A binder for the DUF3703 domain-containing protein of Leptospira faces a mixed chemical problem. The site is largely helical and nonpolar, with a tryptophan among leucines, isoleucines and valines, but it also carries lysines and an arginine. A partner has to shield the hydrocarbon from water while leaving those positive charges paired or solvated.

Target sequence: MNKLLKSAFDAEMQIAKNLFNTADFKMCFHHLERAHILGQRNAIPHTVNHWWMLKVGLKLHDSHEVRGQLLRILVAGIGSIFGRVPIGNTGGANIGIMQTMPIPPDLQEIFIRLNR

The starting design, a 74-residue minibinder: SPSPEFIDAVVRIALLGMIASFMFQLKEKGNKKFYDKAEKLKKELEAGMPVEDAFEELERILKEFEEDEERKNQ

Predicted complex (target, then binder):
């Protein structure tokens, strides 16, 4: 994983983990969605991200999210390895697994720097 | 609702597959140090290591691997 992407991904994941520990699952999931956009190109970060989304679904007793994350955990490595990841996808079960989405402007700046 | 046992089984299968994929990449690079670390984790997971602990250990292995790769590029 590129150093700039890794730093941004790790920062979002740490914020999410802290929020998980204080039971702020709505804001936790928001930061996991941001991390998904950053990390989905890399198999291990992508899978770790979905593992945490699964944990949130379990804490919320959200069986739809739980089932969606189980599917996404199983396929995350495949999409990342073959480079077929939907740009801007936030990773939640209410979003299509291959759905592209607009990248938030602050995250887009990171991708612009990578492509210079 | 999926049972806790089903959830654990699915997550364990996914984690084993991901570790195996990582081991394959390490073998192709000739990186014996991290291949051996990943193989040890895989065996511990197969032997019943909790999936939470396995994710934490995988994250540590990946962090060490990326740090090592950076040193080689300096």
């Amino acid at each position: 994983m590129n150093k700039l992407l890794k730093s941004a991904f790790d920062a979002e994941m740490q914020i999410a983990k802290n929020l998980f520990n204080t039971a702020d699952f709505k804001m936790c999931f928001h930061h996991l969605e941001r991390a998904h956009i950053l990390g989905q190109r890399n198999a291990i970060p992508h899978t770790v991200n979905h593992w945490w989304m699964l944990k949130v679904g379990l804490k919320l007793h959200d069986s739809h999210e739980v089932r969606g994350q189980l599917l996404r955990i199983l396929v995350a490595g495949i999409g990342s390895i073959f480079g077929r990841v939907p740009i801007g996808n936030t990773g939640g079960a209410n979003i299509g697994i291959m759905q592209t989405m607009p990248i938030p402007p602050d995250l887009q700046e990171i991708f612009i720097r990578l492509n210079r | 609702s999926p049972s806790p046992e089903f959830i654990d089984a699915v997550v364990r299968i996914a984690l084993l597959g991901m570790i195996a994929s990582f081991m394959f990449q390490l073998k192709e690079k000739g990186n014996k140090k991290f291949y051996d670390k990943a193989e040890k984790l895989k065996k511990e997971l197969e032997a019943g290591m909790p999936v939470e602990d396995a994710f934490e250990e995988l994250e540590r292995i990946l962090k060490e691997f990326e740090e090592d790769e950076e040193r080689k590029n300096q």

All structures and outcomes here are computed predictions, untested by experiment. The binder meets the site mainly through its first and third helices. Each round compares a variant with the parent sequence, the best design so far, and replacements are carried forward only when they improve on it.

## Round 1: A14G

Ala14, in the binder's first helix, rests against target Ile73 and Leu74. After A14G, the binder is predicted to gain affinity, and the variant becomes the parent sequence. Gly14 only grazes target Ile73, Leu74 and Gly77, while binder Ile13 now reaches Leu74. Losing the methyl group may let the helix settle differently.

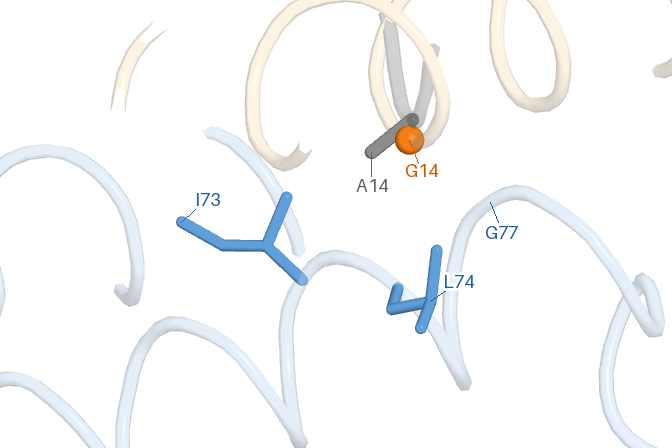
A14G beside target Ile73, Leu74 and Gly77, with the old side chain gray, the new residue orange and target residues blue. Dashes in these pictures mark polar contacts in a single prediction; the text follows the consensus of the predictions, so the two can differ.

## Round 2: F6Y and E59D

Binder Phe6 brushes target Leu70, while Glu59, in the third helix, pairs with target Lys17 and touches Val48. Together, F6Y and E59D seem to diminish predicted affinity sharply. Tyr6 lies against Leu70, and Asp59 keeps Val48 but loses the salt bridge. Aspartate may be too short to reach the lysine, although neither replacement is tested alone.

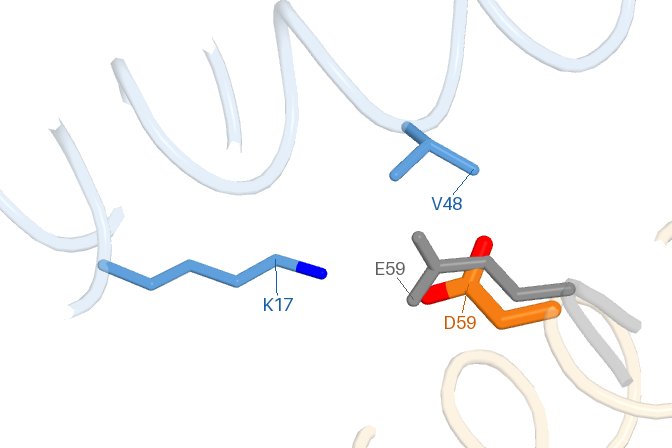
E59D with target Lys17 and Val48.

## Round 3: F55K and E70I

In the binder's third helix, Phe55 covers target Thr47, Val48 and Trp51, and Glu70 just reaches target Lys3. Modelling F55K with E70I suggests far poorer binding. The variant cannot be placed reliably on the target, so its contacts are unknown. A plausible cause is the cost of bringing a charged lysine onto a largely nonpolar patch.

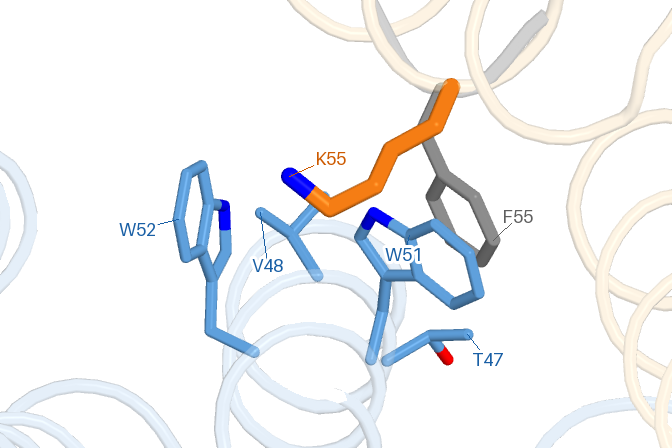
F55K laid onto the parent's pose, with target Thr47, Val48, Trp51 and Trp52.

## Round 4: F55V and E59S

These replacements shorten binder Phe55, over target Thr47, Val48 and Trp51, and binder Glu59, the partner of target Lys17. Should the binder carry both, its affinity is expected to fall. Val55 keeps Val48 and Trp51 but misses Thr47, and Ser59 makes no salt bridge and scarcely meets Val48. Reduced coverage and the lost charge pair may both contribute.

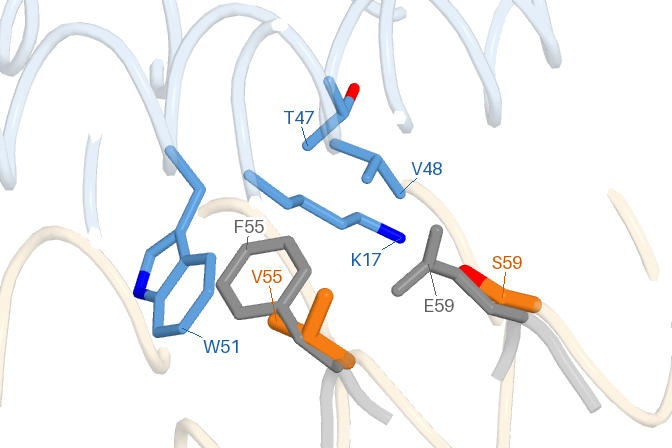
F55V and E59S with target Lys17, Thr47, Val48 and Trp51.

## Round 5: M18Y and F55L

Met18, in the binder's first helix, lies among target Ala43, Ile44, Thr47, Ala76 and Gly77, and binder Phe55 covers the adjoining Trp51 patch. The computed effect of M18Y with F55L is strongly unfavorable for binding. No dependable arrangement of the complex emerges. A rigid tyrosine may not fit where methionine bends, and leucine may cover too little.

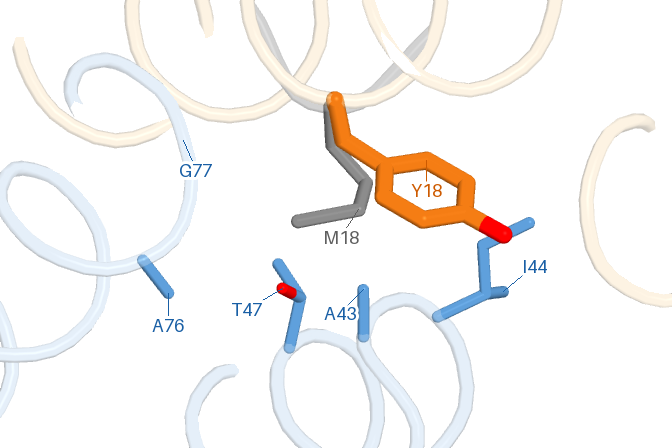
M18Y laid onto the parent's pose, with target Ala43, Ile44, Thr47, Ala76 and Gly77.

## Round 6: F22Y and F55W

Binder Phe22 touches target Ile44, and binder Phe55 spans target Thr47, Val48 and Trp51. In the modelled complex, enlarging both rings greatly reduces affinity. Each keeps its partners, but binder Met18 loses target Ala43 and binder Leu62 loses target Pro45. The added bulk may pry neighboring side chains off the surface.

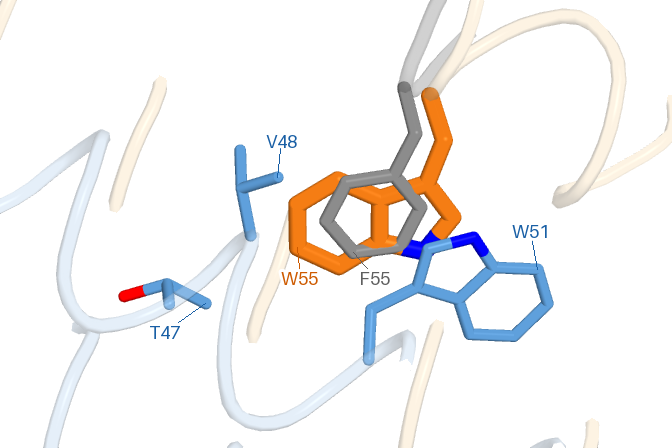
F55W with target Thr47, Val48 and Trp51.

## Round 7: L62Y and K63N

In the binder's third helix, Leu62 leans on target Ile44 and Pro45, while Lys63 has no lasting partner. After L62Y and K63N, the binder shows a gain in predicted affinity, and both enter the parent sequence.

Tyr62 keeps the leucine's contacts, and Asn63 hydrogen-bonds to target Lys6. Binder Glu66 trades its salt bridge with Lys6 for a hydrogen bond to the backbone of target Met1, and binder Glu59 leaves target Val48. The benefit could come from the broader ring, from exchanging a positive charge near Lys6 for an acceptor, or from both.

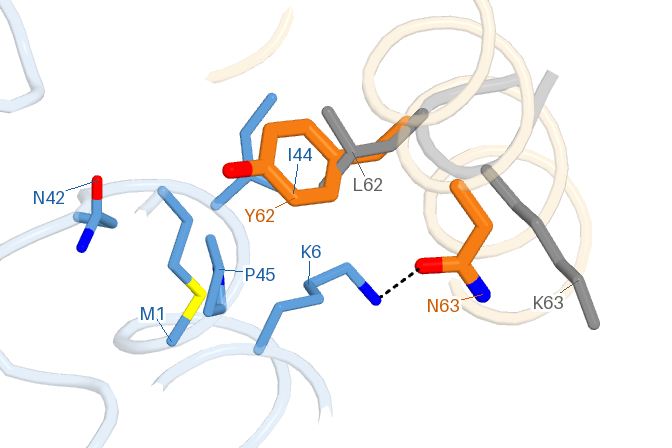
L62Y and K63N with target Met1, Lys6, Asn42, Ile44 and Pro45.

## Round 8: E52F and E66D

Binder Glu52 touches target Trp51 and pairs with Lys55, while binder Glu66 bonds to target Met1 and lies along Lys6. E52F with E66D appears to diminish computed affinity. Phe52 meets the same residues without a salt bridge, Asp66 keeps only the backbone bond, and binder Val51 loses Trp51. Weaker engagement of the target's lysines is a likely contributor.

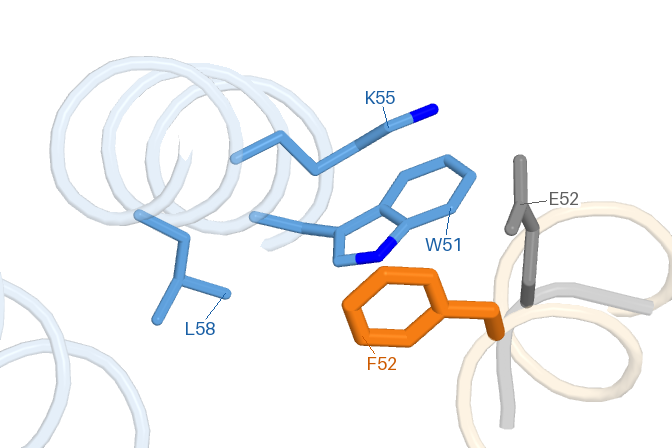
E52F with target Trp51, Lys55 and Leu58.

## Round 9: V11W and E66W

Binder Val11 abuts target Trp51, and binder Glu66 engages target Met1 and Lys6. Modelling tryptophan at both positions suggests much poorer binding. The new residues retain those partners, and Trp66 adds target Lys3. However, binder Met18, Ser21 and Val51 lose target Ala76, Ser80 and Trp51, respectively, so the large rings may disturb the wider fit.

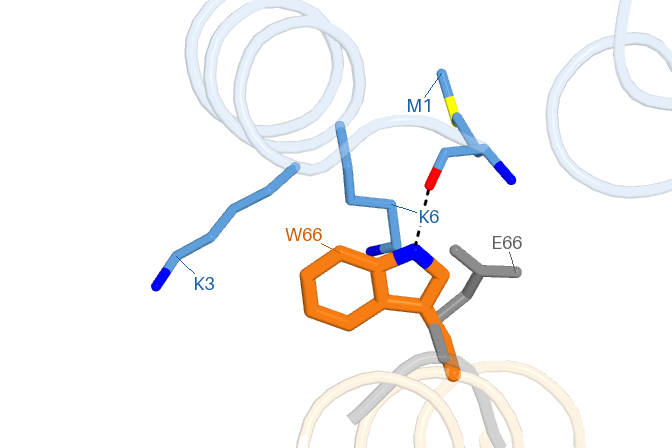
E66W with target Met1, Lys3 and Lys6.

## Round 10: V10P and M18E

Binder Val10 contacts target Leu70 and Leu74, and binder Met18 contacts target Ala43, Ile44 and Ala76. Should the binder carry V10P and M18E, its affinity is expected to hold roughly steady, so neither is kept. Pro10 retains only Leu74, nearby contacts shift, and Glu18 hydrogen-bonds to target Thr47 and Ser80. Those hydroxyl groups may offset the cost of taking a carboxylate out of water.

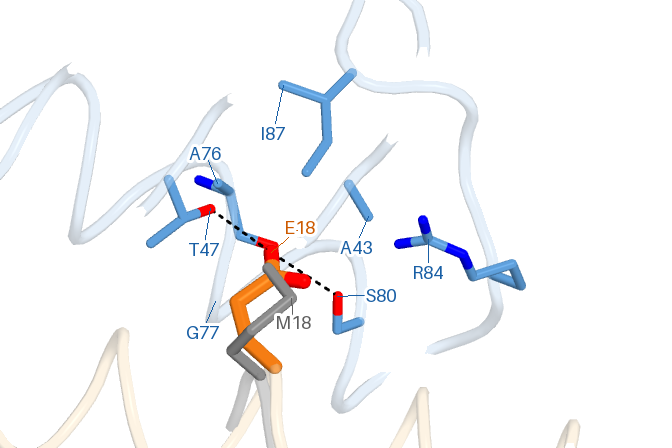
M18E with target residues including Ala43, Thr47, Ala76 and Ser80.

## Round 11: I7V and F22D

In the binder's first helix, Ile7 meets target Val66 and Leu70, and Phe22 meets target Ile44. The predicted effect of I7V with F22D is about neutral. Val7 keeps Leu70, binder Pro2 takes up Val66, and Asp22 still touches Ile44. Such tolerance suggests that position 22 does not depend on a ring.

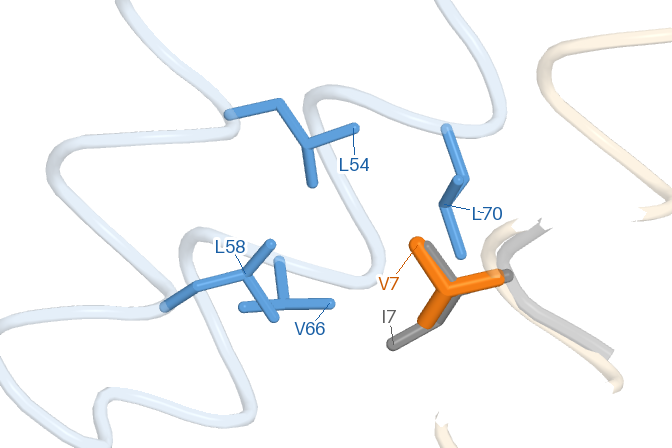
I7V with target Leu54, Leu58, Val66 and Leu70.

## Round 12: S1N

Ser1, in the binder's opening loop, makes only glancing contact with target Ser63. In the modelled complex, S1N is essentially an affinity-neutral change. Asn1 hydrogen-bonds to the backbone of Ser63, and binder Pro2 gains target Val66. At a chain end, such a bond probably does little more than replace one to water.

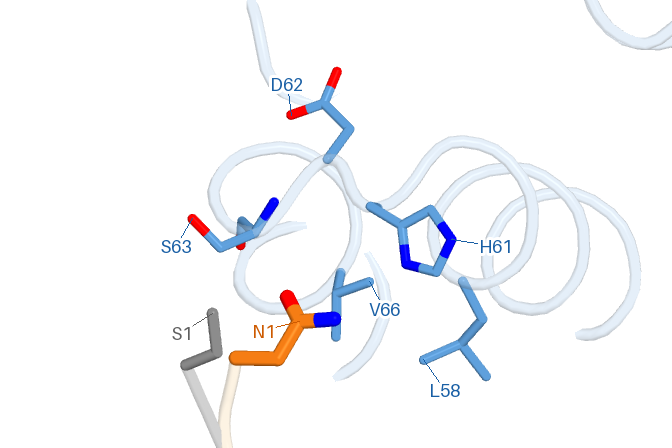
S1N with target His61, Asp62, Ser63 and Val66.

## Round 13: V11Y and N63Q

Binder Val11 sits against target Trp51, and binder Asn63 bonds to target Lys6. After V11Y and N63Q, the binder is predicted to suffer a large loss in affinity. It docks differently, with Tyr11 against target Trp51, Lys55 and Leu58, and Gln63 without a stable partner. As in round 9, a large ring at position 11 may interfere with seating, though the second replacement clouds the inference.

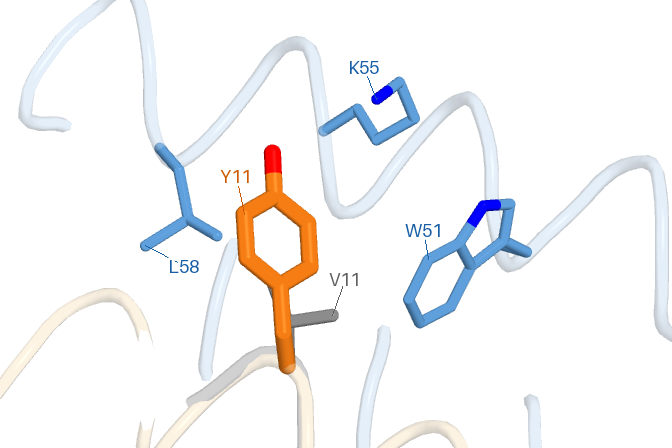
V11Y with target Trp51, Lys55 and Leu58, the parent laid onto the new pose.

## Round 14: P2E and F55Q

Binder Pro2 rests on target Arg67 and Leu70, and binder Phe55 on target Thr47, Val48 and Trp51. P2E with F55Q seems to diminish predicted affinity severely. Glu2 loses Leu70 and Gln55 loses Thr47. Both give up nonpolar surface, and the result fits a preference for a six-membered aromatic ring at position 55.

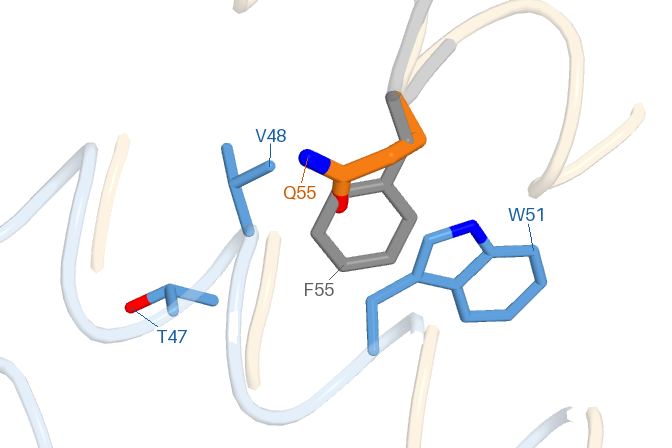
F55Q with target Thr47, Val48 and Trp51.

## Round 15: V11E and N63K

These replacements put charges at binder Val11, beside target Trp51, and binder Asn63, the partner of target Lys6. Modelling suggests nearly unchanged binding. In an altered pose, Glu11 touches target Trp51 and Leu58 and pairs with Lys55, while Lys63 finds no consistent contact. The new salt bridge may balance the lost hydrogen bond.

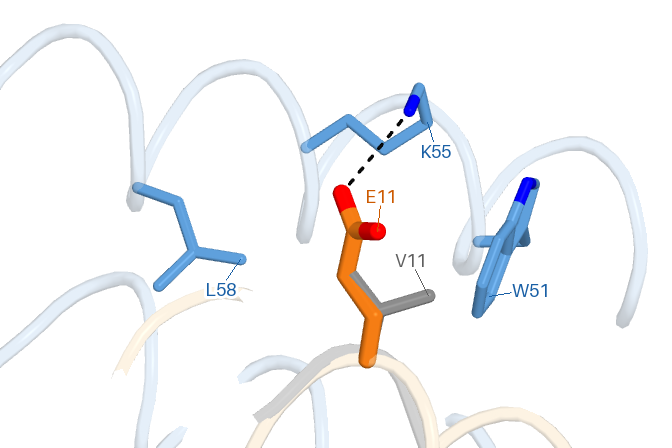
V11E with target Trp51, Lys55 and Leu58, the parent laid onto the new pose.

## Round 16: F55Y

F55Y adds a hydroxyl to the binder's ring over target Thr47, Val48 and Trp51. With it, affinity is expected to stay about level, and the parent sequence retains phenylalanine. Tyr55 preserves the same contacts. This single replacement suggests that the ring does the work and the hydroxyl is merely accommodated.

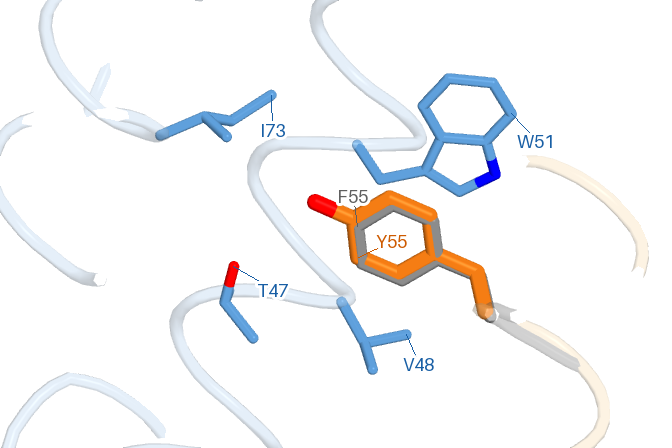
F55Y with target Thr47, Val48, Trp51 and Ile73.

## Round 17: S1M and A47E

Binder Ser1 skims target Ser63, and Ala47, in the binder's second helix, has no regular contact with the target. The computed effect of S1M with A47E is close to neutral. The methionine spreads over target His61, Ser63 and Val66, while Glu47 stays unengaged. A mobile terminus may gain little from added packing.

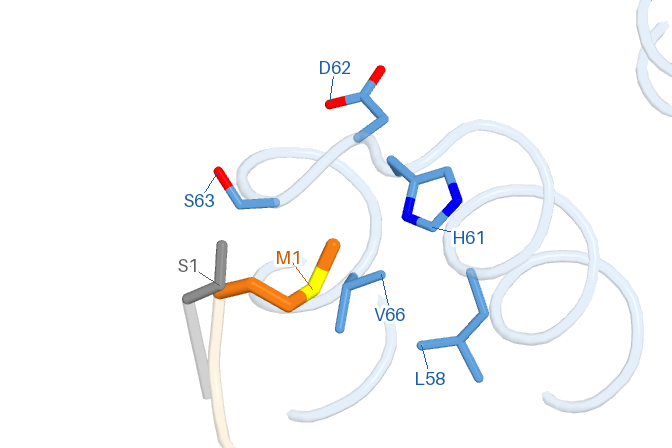
S1M with target His61, Ser63 and Val66.

## Round 18: S1T and E70D

Binder Ser1 lightly meets target Ser63, and in the present parent sequence Glu70 forms a salt bridge with target Lys3. The S1T and E70D variant is predicted to be roughly affinity-neutral. Thr1 remains marginal, and Asp70 loses the salt bridge. This pair near the binder's end is probably well solvated and worth little.

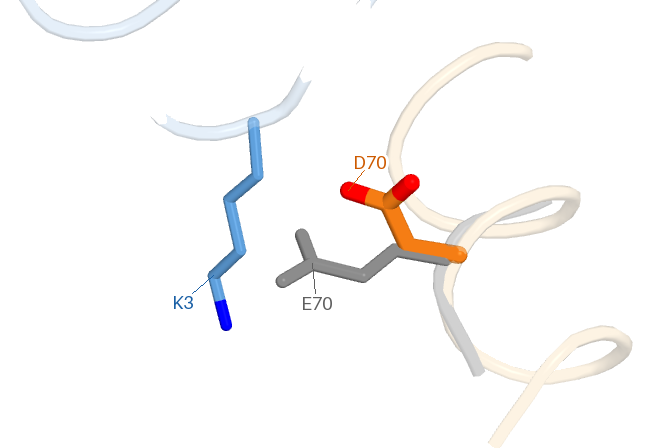
E70D with target Lys3.

## Round 19: G14A and M18L

Binder Gly14 grazes target Ile73, Leu74 and Gly77, and binder Met18 touches target Ala43, Ile44 and Ala76. After G14A and M18L, the binder shows a predicted gain in affinity, and both are kept.

Ala14 again presses on Ile73 and Leu74, and Leu18 fits against target Ala43, Ile44 and Thr47. Binder Phe6 and Glu59 pick up target Leu70 and Val48, while binder Ile13 and Ser21 release target Leu74 and Ser80. Since glycine is preferred with methionine present in round 1, leucine may either outweigh a cost of alanine or change which residue fits best at position 14.

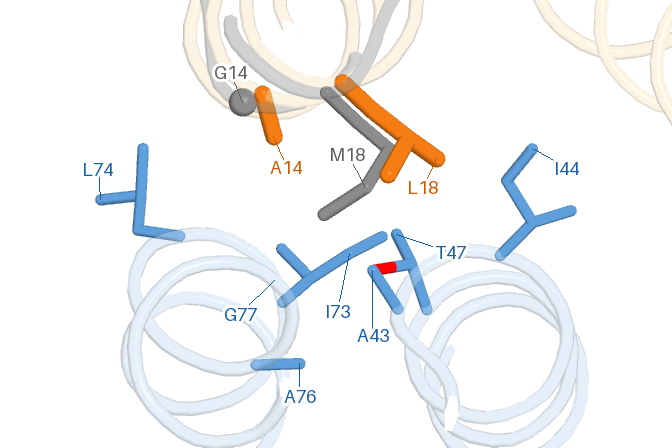
M18L and G14A with target Ala43, Ile44, Thr47, Ile73 and Leu74.

## What the site favors

The best design overall is that of round 19. It differs from the start by M18L, L62Y and K63N, ranks far higher in predicted binding, and has a confidently modelled interface.

Final sequence: SPSPEFIDAVVRIALLGLIASFMFQLKEKGNKKFYDKAEKLKKELEAGMPVEDAFEELERIYNEFEEDEERKNQ

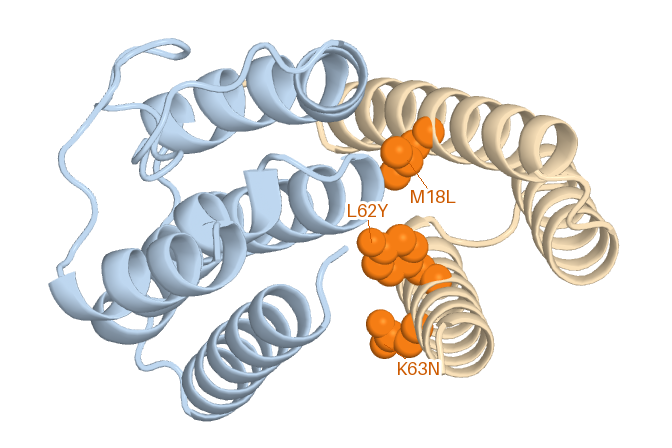
The final complex, with the target pale blue, the binder pale orange and side chains that differ from the start as orange spheres.

The predictions favor a closely fitted nonpolar face. Binder Phe6, Ile7, Val10 and Ala14 cover the target's Leu70 and Leu74 region, binder Val11, Val51 and Phe55 surround target Trp51, and binder Leu18, Phe22, Leu58 and Tyr62 gather around target Ile44. Position 55 does best with phenylalanine or tyrosine. Every other residue tried there accompanies a predicted loss, though always alongside a second replacement. A small residue suits position 14, and alanine there with leucine at 18 is the best combination seen.

Around this face, the predictions favor polar partners for the target's lysines: binder Glu52 for Lys55, Glu59 for Lys17, and Asn63, introduced together with Tyr62, for Lys6. Binder Glu66 adds a hydrogen bond to the target's backbone. The binder's first residue, the ring at 22 and the salt bridge at 70 appear to matter less.

The changes to avoid, judging from paired replacements, are large rings at binder positions 11 and 18, a smaller, charged or oversized residue at 55, and removal or shortening of the glutamates at 52 and 59.